# Nanobody design against a putative transcriptional regulatory protein from Thermogladius

The starting design was a 118-residue nanobody that sat against a mostly helical surface of a putative transcriptional regulatory protein from Thermogladius, using both its CDR loops and its framework. All structures and binding outcomes here were computed predictions rather than laboratory measurements.

Target: MGKYGLLTEKQYEVLKLRAKGLTQAEVASRLGMSRSAVAIAEKRALRKIELAAETLRVYREIMAVKVITLDEGVRLVDVPRTVIDEADKAGVKVKANFDYIFGLLRFKAGAGYPRLKKKVKIYLMRDGSIDVEETG

Starting nanobody: QVQLQESGGGLVQAGGSLRLSCAASAAVSELSFMGWYRQAPGKERAAAAAAFKNGIVVAADSVKGRFTISRDNAKNTVYLQMNSLKPEDTAVYYCAAFDTKGDDNEYWGQGTQVTVSS

Here is the predicted structure of the unmutated complex.
């Protein structure tokens, strides 16, 4: 494991410049690589990101300290307080404030705003992180 | 209250890139969060990426590493850099902004078409 997780230093640098908007050709010129080498590095880096995200999703499902189930029809604005209250009962400090919890909920489960359109599970991790999943 | 105008959509070949812009009529720094949603033909509108007032950004798993959201508060504009585009990314992309403090908590742009050919 290097300082870039699963990414090689080359893969990290390619992704960083691409995220800033440089084309693969511009990245190649800047890093002294061929365009094909940049394309290959990017593809491999994205595959590693995909696998890492899936692994973390599974890990969070296994290791959640608390799973908060919210039924269809619950008001989104009320959910952040519920999450914080449940975290307090579990002795866990949520790493995020009201706005982040609300925004994450709105982002992942907000189709029926102001209310949940489907049943939702919120996974509270021991480190205070949360994740949101629609399960309806 | 808040008007959102998207730009930057278009036709691009698979593996290509596009940069979407969303200009807001109100200060971006005062909105709870802004984000991009997309709706593919025959599918429900789905979240792509969001930027929060506190600087946190999130992206859907399907676009992590490929899409990057950023804000320019001086221009009241949010950007979506979309790299390594796939045909499955073909959709109408909507900018949306949300505020927990006003009477009207939800604002949407009219959408911009992104088409990724194989």
């Amino acid at each position: 494991m290097g300082k870039y997780g699963l990414l090689t230093e080359k893969q990290y640098e390619v992704l960083k410049l691409r995220a800033k908007g440089l084309t693969q050709a511009e990245v190649a010129s800047r890093l002294g690589m061929s365009r094909s080498a940049v394309a290959i590095a990017e593809k491999r880096a994205l595959r590693k990101i995909e696998l890492a995200a899936e692994t973390l999703r599974v890990y969070r499902e296994i290791m959640a300290v608390k799973v908060i189930t919210l039924d269809e029809g619950v008001r989104l604005v009320d959910v952040p307080r519920t999450v914080i209250d449940e975290a307090d009962k579990a002795g866990v400090k949520v790493k995020a404030n009201f706005d982040y919890i609300f925004g994450l909920l709105r982002f992942k489960a907000g189709a029926g705003y102001p209310r949940l359109k489907k049943k939702v599970k919120i996974y509270l991790m021991r480190d205070g992180s949360i994740d949101v999943e629609e399960t309806g | 209250q808040v008007q959102l105008q998207e730009s930057g959509g278009g036709l691009v070949q698979a593996g290509g890139s596009l940069r979407l812009s969303c200009a807001a009529s109100a200060a971006v720094s005062e909105l709870s969060f802004m984000g991009w949603y997309r709706q593919a033909p025959g599918k429900e509108r789905a979240a792509a990426a969001a930027a929060f007032k506190n600087g946190i950004v999130v992206a859907a798993d399907s676009v992590k590493g490929r899409f990057t959201i950023s804000r320019d508060n001086a221009k009241n504009t949010v950007y979506l850099q979309m790299n390594s585009l796939k045909p499955e990314d073909t959709a109408v992309y909507y900018c949306a902004a949300f505020d927990t403090k006003g009477d009207d908590n939800e604002y949407w742009g009219q959408g911009t078409q992104v088409t990724v050919s194989s």

Numbering runs sequentially along each chain, without an antibody scheme. CDR2 lay against target Y100, G103, L104 and F107, while CDR1 reached target G103 and R106, and CDR3 met target F102 and R106. The framework added contacts that included hydrogen bonds to target R18 and E42.

Each mutant was made from the best design so far, called the template, and compared with it.

1. F98→G removed a CDR3 ring that rested on target R106. The mutant scored below the template. It could not be placed reliably on the target, perhaps because glycine both gave up that packing and loosened the loop.

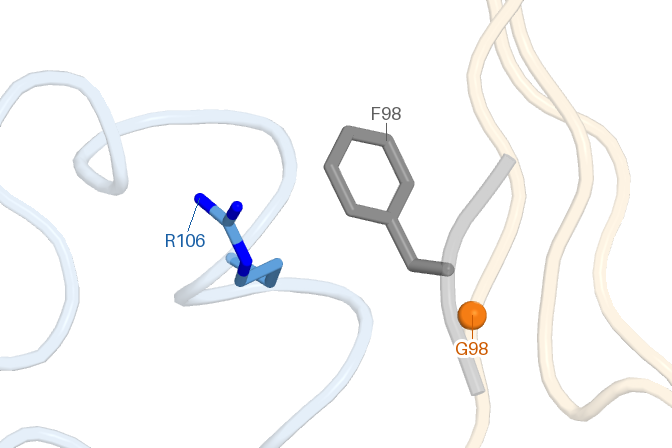
F98→G beside target R106, with the old side chain in gray, the new one in orange and target residues in blue. Only one of the repeated predictions is pictured each time, with dashes for its possible hydrogen bonds; the description keeps to bonds found in a majority of the models.

2. F52→L changed the CDR2 residue lying against target Y100, G103 and L104. This was predicted to be severely damaging, and no dependable pose emerged. Glycine leaves room on a helix surface, and a flat ring probably covered target G103 better than branched leucine could.

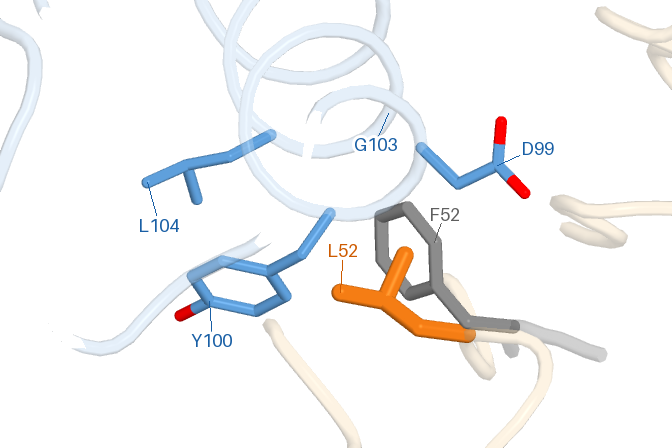
F52→L with target Y100, G103 and L104.

3. A50→V, N54→L, F98→Y and E106→Q came together. Binder A50 had touched target F107, binder N54 had grazed target Y100, and binder F98 and E106 had met target R106 through packing and a salt bridge, respectively. The combination scored far below the template, with its placement uncertain. Crowding or the lost charge could have contributed, but neither was isolated.

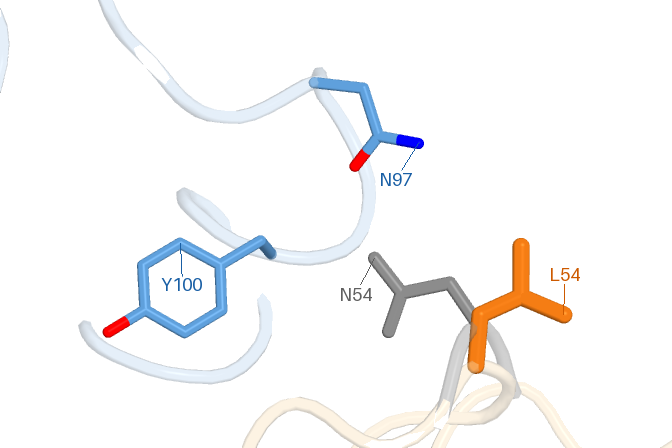
N54→L near target N97 and Y100, with the mutant laid onto the template's pose.

4. F52→N put a small amide in place of the ring on target Y100, G103 and L104. It was predicted to be damaging. The asparagine kept no steady contact, and the nanobody shifted, taking its F33 off target R106. Binder D61 gained a backbone hydrogen bond to target E134, but this pair brought like charges close, as did binder K64 and target K108. The ring had apparently helped fix the orientation.

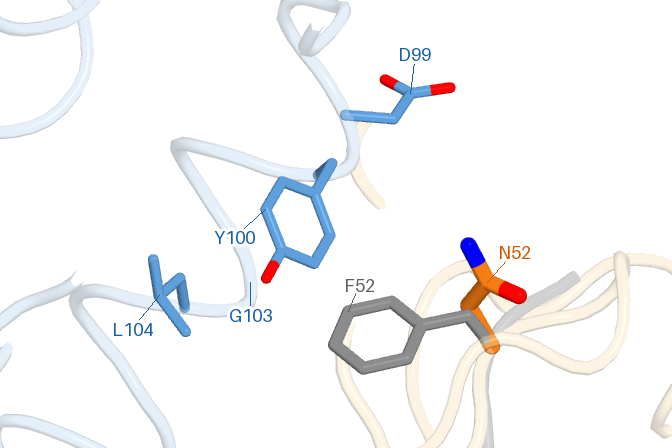
F52→N with target Y100, G103 and L104.

5. F33→Y, F52→S, I56→M and V58→S altered four residues that together covered target Y100, G103, L104, R106 and F107. The mutant scored far below the template and lacked a convincing pose. The two serines plausibly removed too much hydrophobic surface, though the individual effects could not be separated.

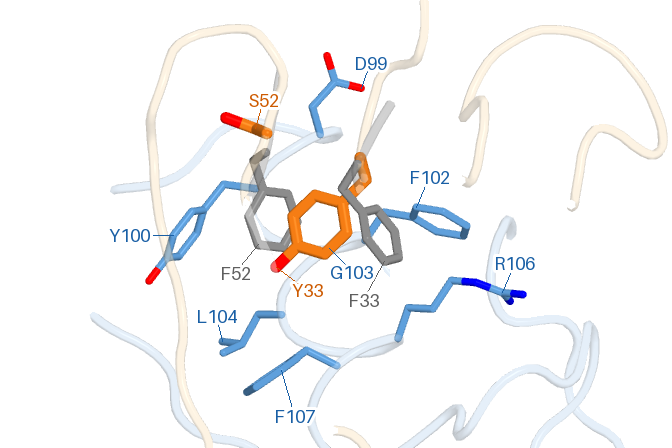
F33→Y and F52→S along target Y100, G103, L104 and R106.

6. F33→S alone shortened the CDR1 side chain that touched target G103 and R106. It was predicted to be tolerated, scoring about level with the template, which was retained. Serine made no steady contact, while binder E44 gained a salt bridge to target K117. Either the ring was dispensable or the new bridge offset its loss.

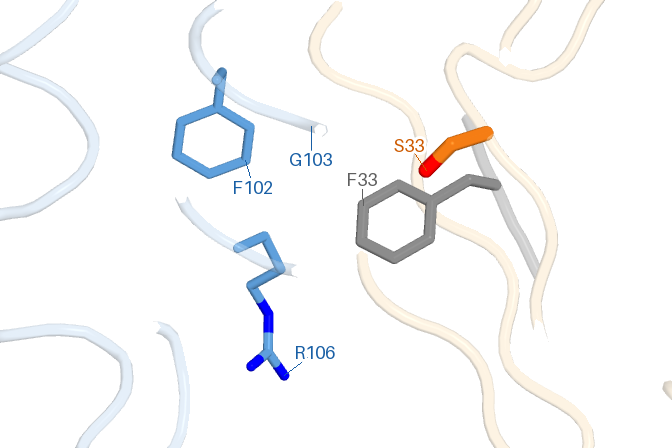
F33→S beside target F102, G103 and R106.

7. I56→F enlarged a CDR2 residue in contact with target Y100. The change was predicted to be neutral and was not carried forward. Phenylalanine leaned on the same tyrosine, and the bridge from binder E44 to target K117 appeared again. The extra bulk seemed to fit without finding another partner.

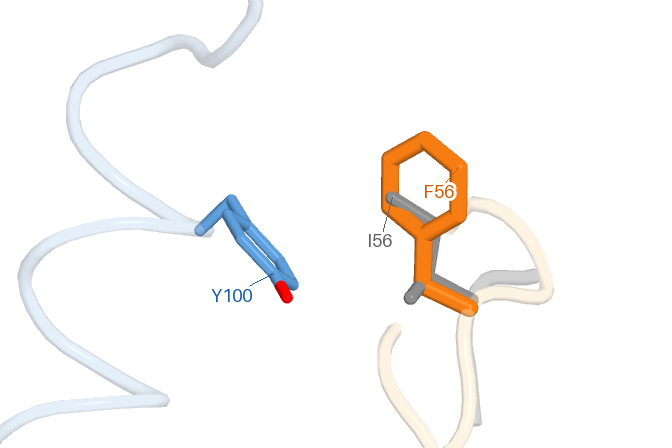
I56→F next to target Y100.

8. V58→G stripped away the CDR2 side chain that met target F107. The predicted damage was large. No reliable pose was available to explain it, but lost hydrophobic contact and a more flexible backbone were both plausible causes.

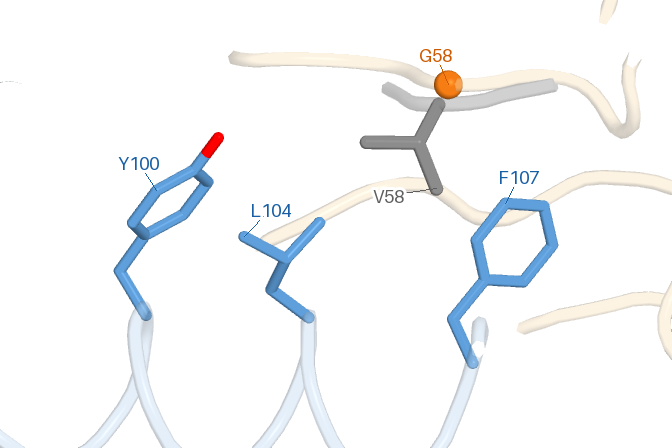
V58→G with target Y100, L104 and F107.

9. F52→A cut the ring over target Y100, G103 and L104 back to a methyl group. The mutant scored far below the template and had no well-defined placement. Alanine was presumably too short to span this patch. The contacts did not explain why asparagine had cost less than alanine or leucine.

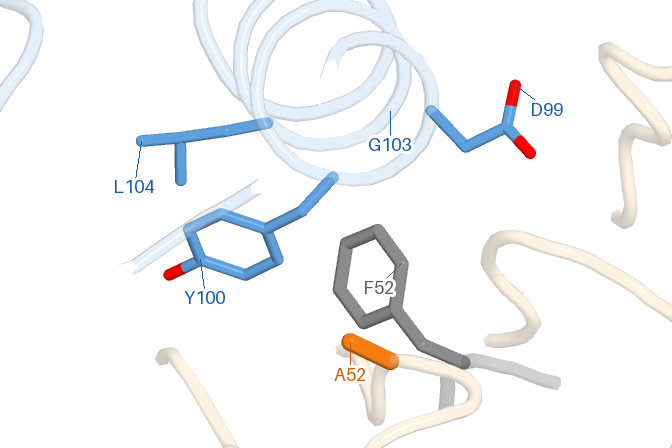
F52→A with target Y100, G103 and L104.

10. F33→L, F52→A, T100→Q and N105→K spanned all three CDRs. The two binder rings had flanked target G103, binder T100 had touched target F102, and binder N105 had no steady partner. The set was predicted to be highly damaging, leaving the pose unresolved. F52→A had been very costly alone and may have been enough here.

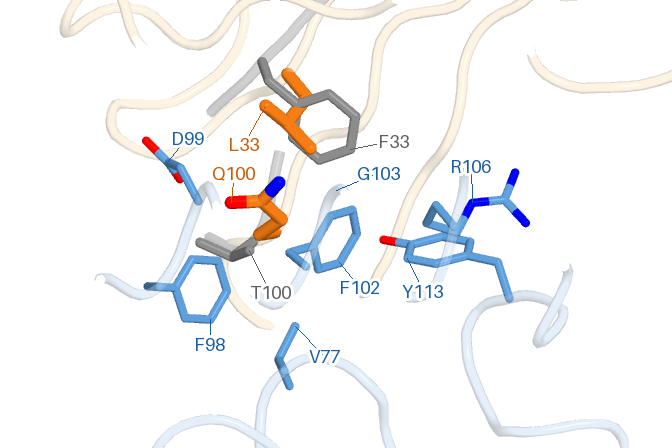
F33→L and T100→Q near target D99, F102, G103 and R106.

11. V58→P replaced the valine against target F107 with proline. This scored far below the template, again without a trustworthy pose. Proline is nonpolar, but it restricts the backbone and lacks an amide hydrogen. Together with the glycine result, this suggested that the position needed both valine's packing and its preference for an extended strand.

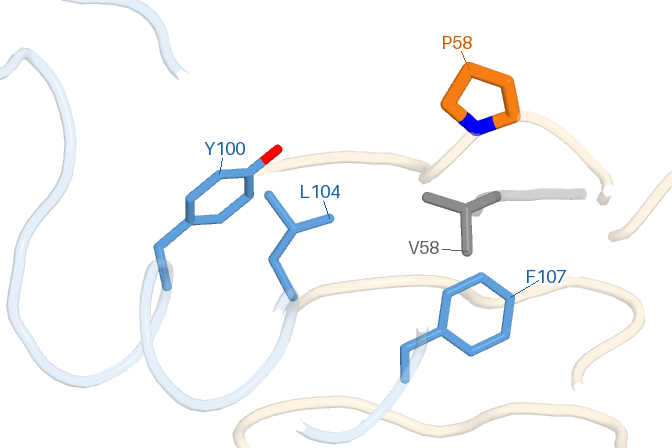
V58→P with target Y100, L104 and F107.

12. D104→Y changed a CDR3 aspartate that had no steady target contact. It was predicted to be advantageous, and the mutant became the template. The tyrosine settled against target F102 and Y113, probably helping by extending the interface over an aromatic patch. Binder E44 also bridged to target K117, though that had occurred earlier without a net gain.

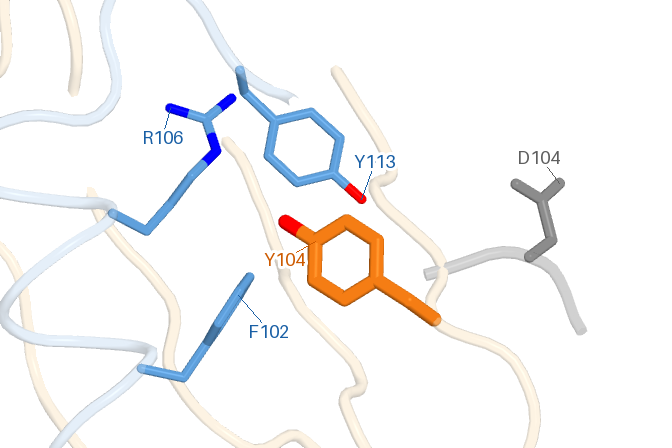
D104→Y among target F102, R106 and Y113, with the old binder laid onto the new pose.

13. K101→I replaced a CDR3 lysine that only brushed target D99. The mutant scored above the template, so the mutation was kept alongside D104→Y. Isoleucine had no steady contact in this model, but binder S32 gained a hydrogen bond to target D99. The benefit may have been indirect, through the way the loops settled.

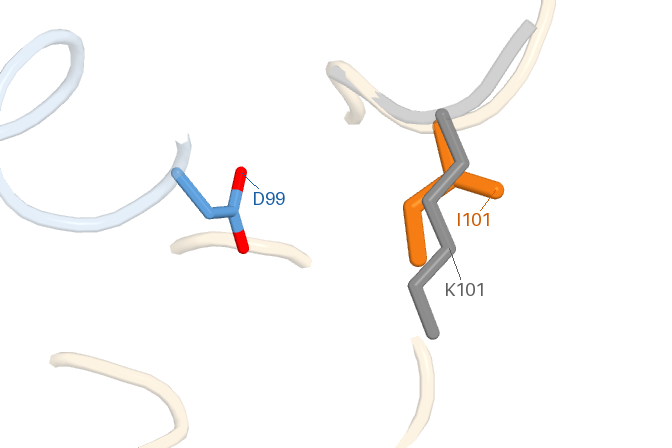
K101→I beside target D99.

14. F52→W, F98→H, T100→G and Y104→F were combined. Binder F52 had covered the patch around target G103, and binder F98 had met target R106. In this template, binder T100 and Y104 both touched target F102 and hydrogen-bonded to target D99 and R106, respectively. The mutant scored below the template. Tryptophan and histidine kept the old partners, and phenylalanine retained target F102, with a backbone hydrogen bond to target Y113. Glycine hardly reached target D99, however, and binder S32 and F33 lost target D99 and R106, respectively. Thinner contact with those two target residues was a likely cost.

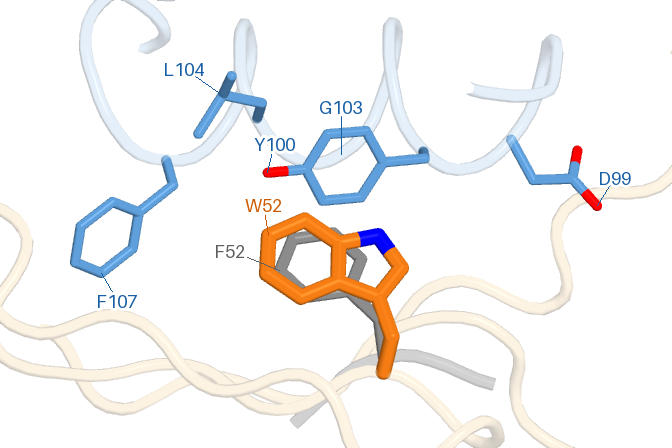
F52→W with target Y100, G103, L104 and F107.

15. S32→N, F52→K, N54→L and Y104→M were introduced together. Binder S32 had hydrogen-bonded to target D99, binder F52 and, faintly, N54 had touched target Y100, and binder Y104 had engaged target F102, R106 and Y113. The combination was predicted to be strongly damaging and gave no credible pose. A charged lysine on the hydrophobic patch was a reasonable suspect, although it was not tested alone.

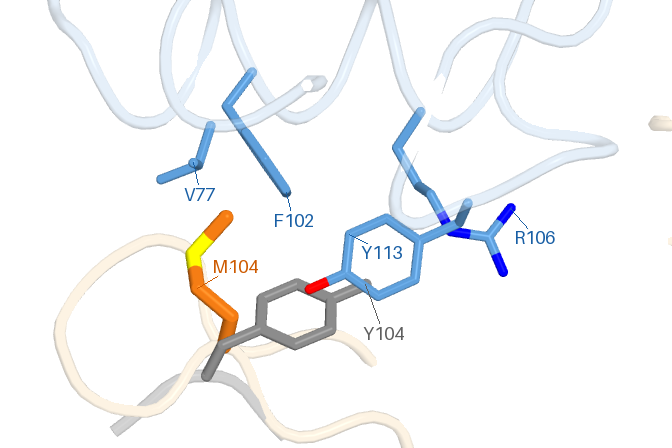
Y104→M near target F102, R106 and Y113, with the mutant laid onto the template's pose.

16. L31→F, F33→Y, I56→R and T100→I changed each CDR. Binder L31 had no steady partner, binder F33 lay on target G103, R106 and F107, binder I56 met target Y100, and binder T100 engaged target D99 and F102. The mutant scored above the template and replaced it. The phenylalanine stayed out of steady contact, and the tyrosine kept the old ring's partners. Arginine still lay along target Y100 and added a hydrogen bond to the backbone of target K95. Isoleucine gave up the hydrogen bond to target D99 but touched target F98 as well as F102. Arginine's reach and isoleucine's wider nonpolar contact may both have helped, though no single mutation could be credited.

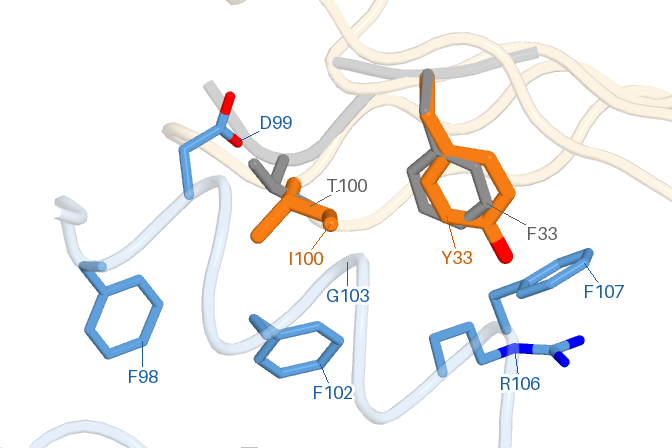
F33→Y and T100→I with target F98, F102, G103, R106 and F107.

Mutant 16 was the best design overall, carrying L31→F, F33→Y, I56→R, T100→I, K101→I and D104→Y. It scored far above the starting design, and its interface was predicted with moderate confidence.

Final nanobody: QVQLQESGGGLVQAGGSLRLSCAASAAVSEFSYMGWYRQAPGKERAAAAAAFKNGRVVAADSVKGRFTISRDNAKNTVYLQMNSLKPEDTAVYYCAAFDIIGDYNEYWGQGTQVTVSS

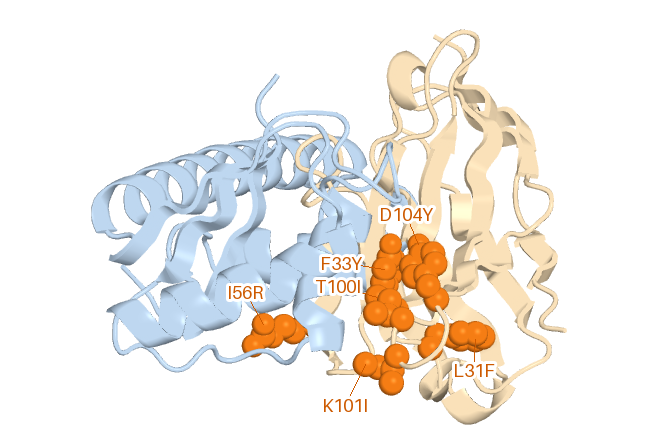
The whole final complex, with the target in pale blue, the nanobody in pale orange and side chains that differ from the start as orange spheres.

The predictions favored a binder that covered the target helix from F98 to F107, anchored in CDR2 by phenylalanine at 52 over target Y100, G103 and L104, and valine at 58 against target F107. In CDR3 they favored tyrosine at 104 against target F102 and Y113, isoleucine over lysine at 101, and a retained ring at 98 beside target R106, which also paired with binder E106. Polar support came from binder S32 at target D99 and from the framework.

Binder positions 33 and 56 were more permissive. Tyrosine at 33, arginine at 56, isoleucine at 100 and phenylalanine at 31 were favored only as a group. The changes to avoid, on these predictions, were smaller nonaromatic residues at binder position 52, glycine or proline at 58, and glycine at 98.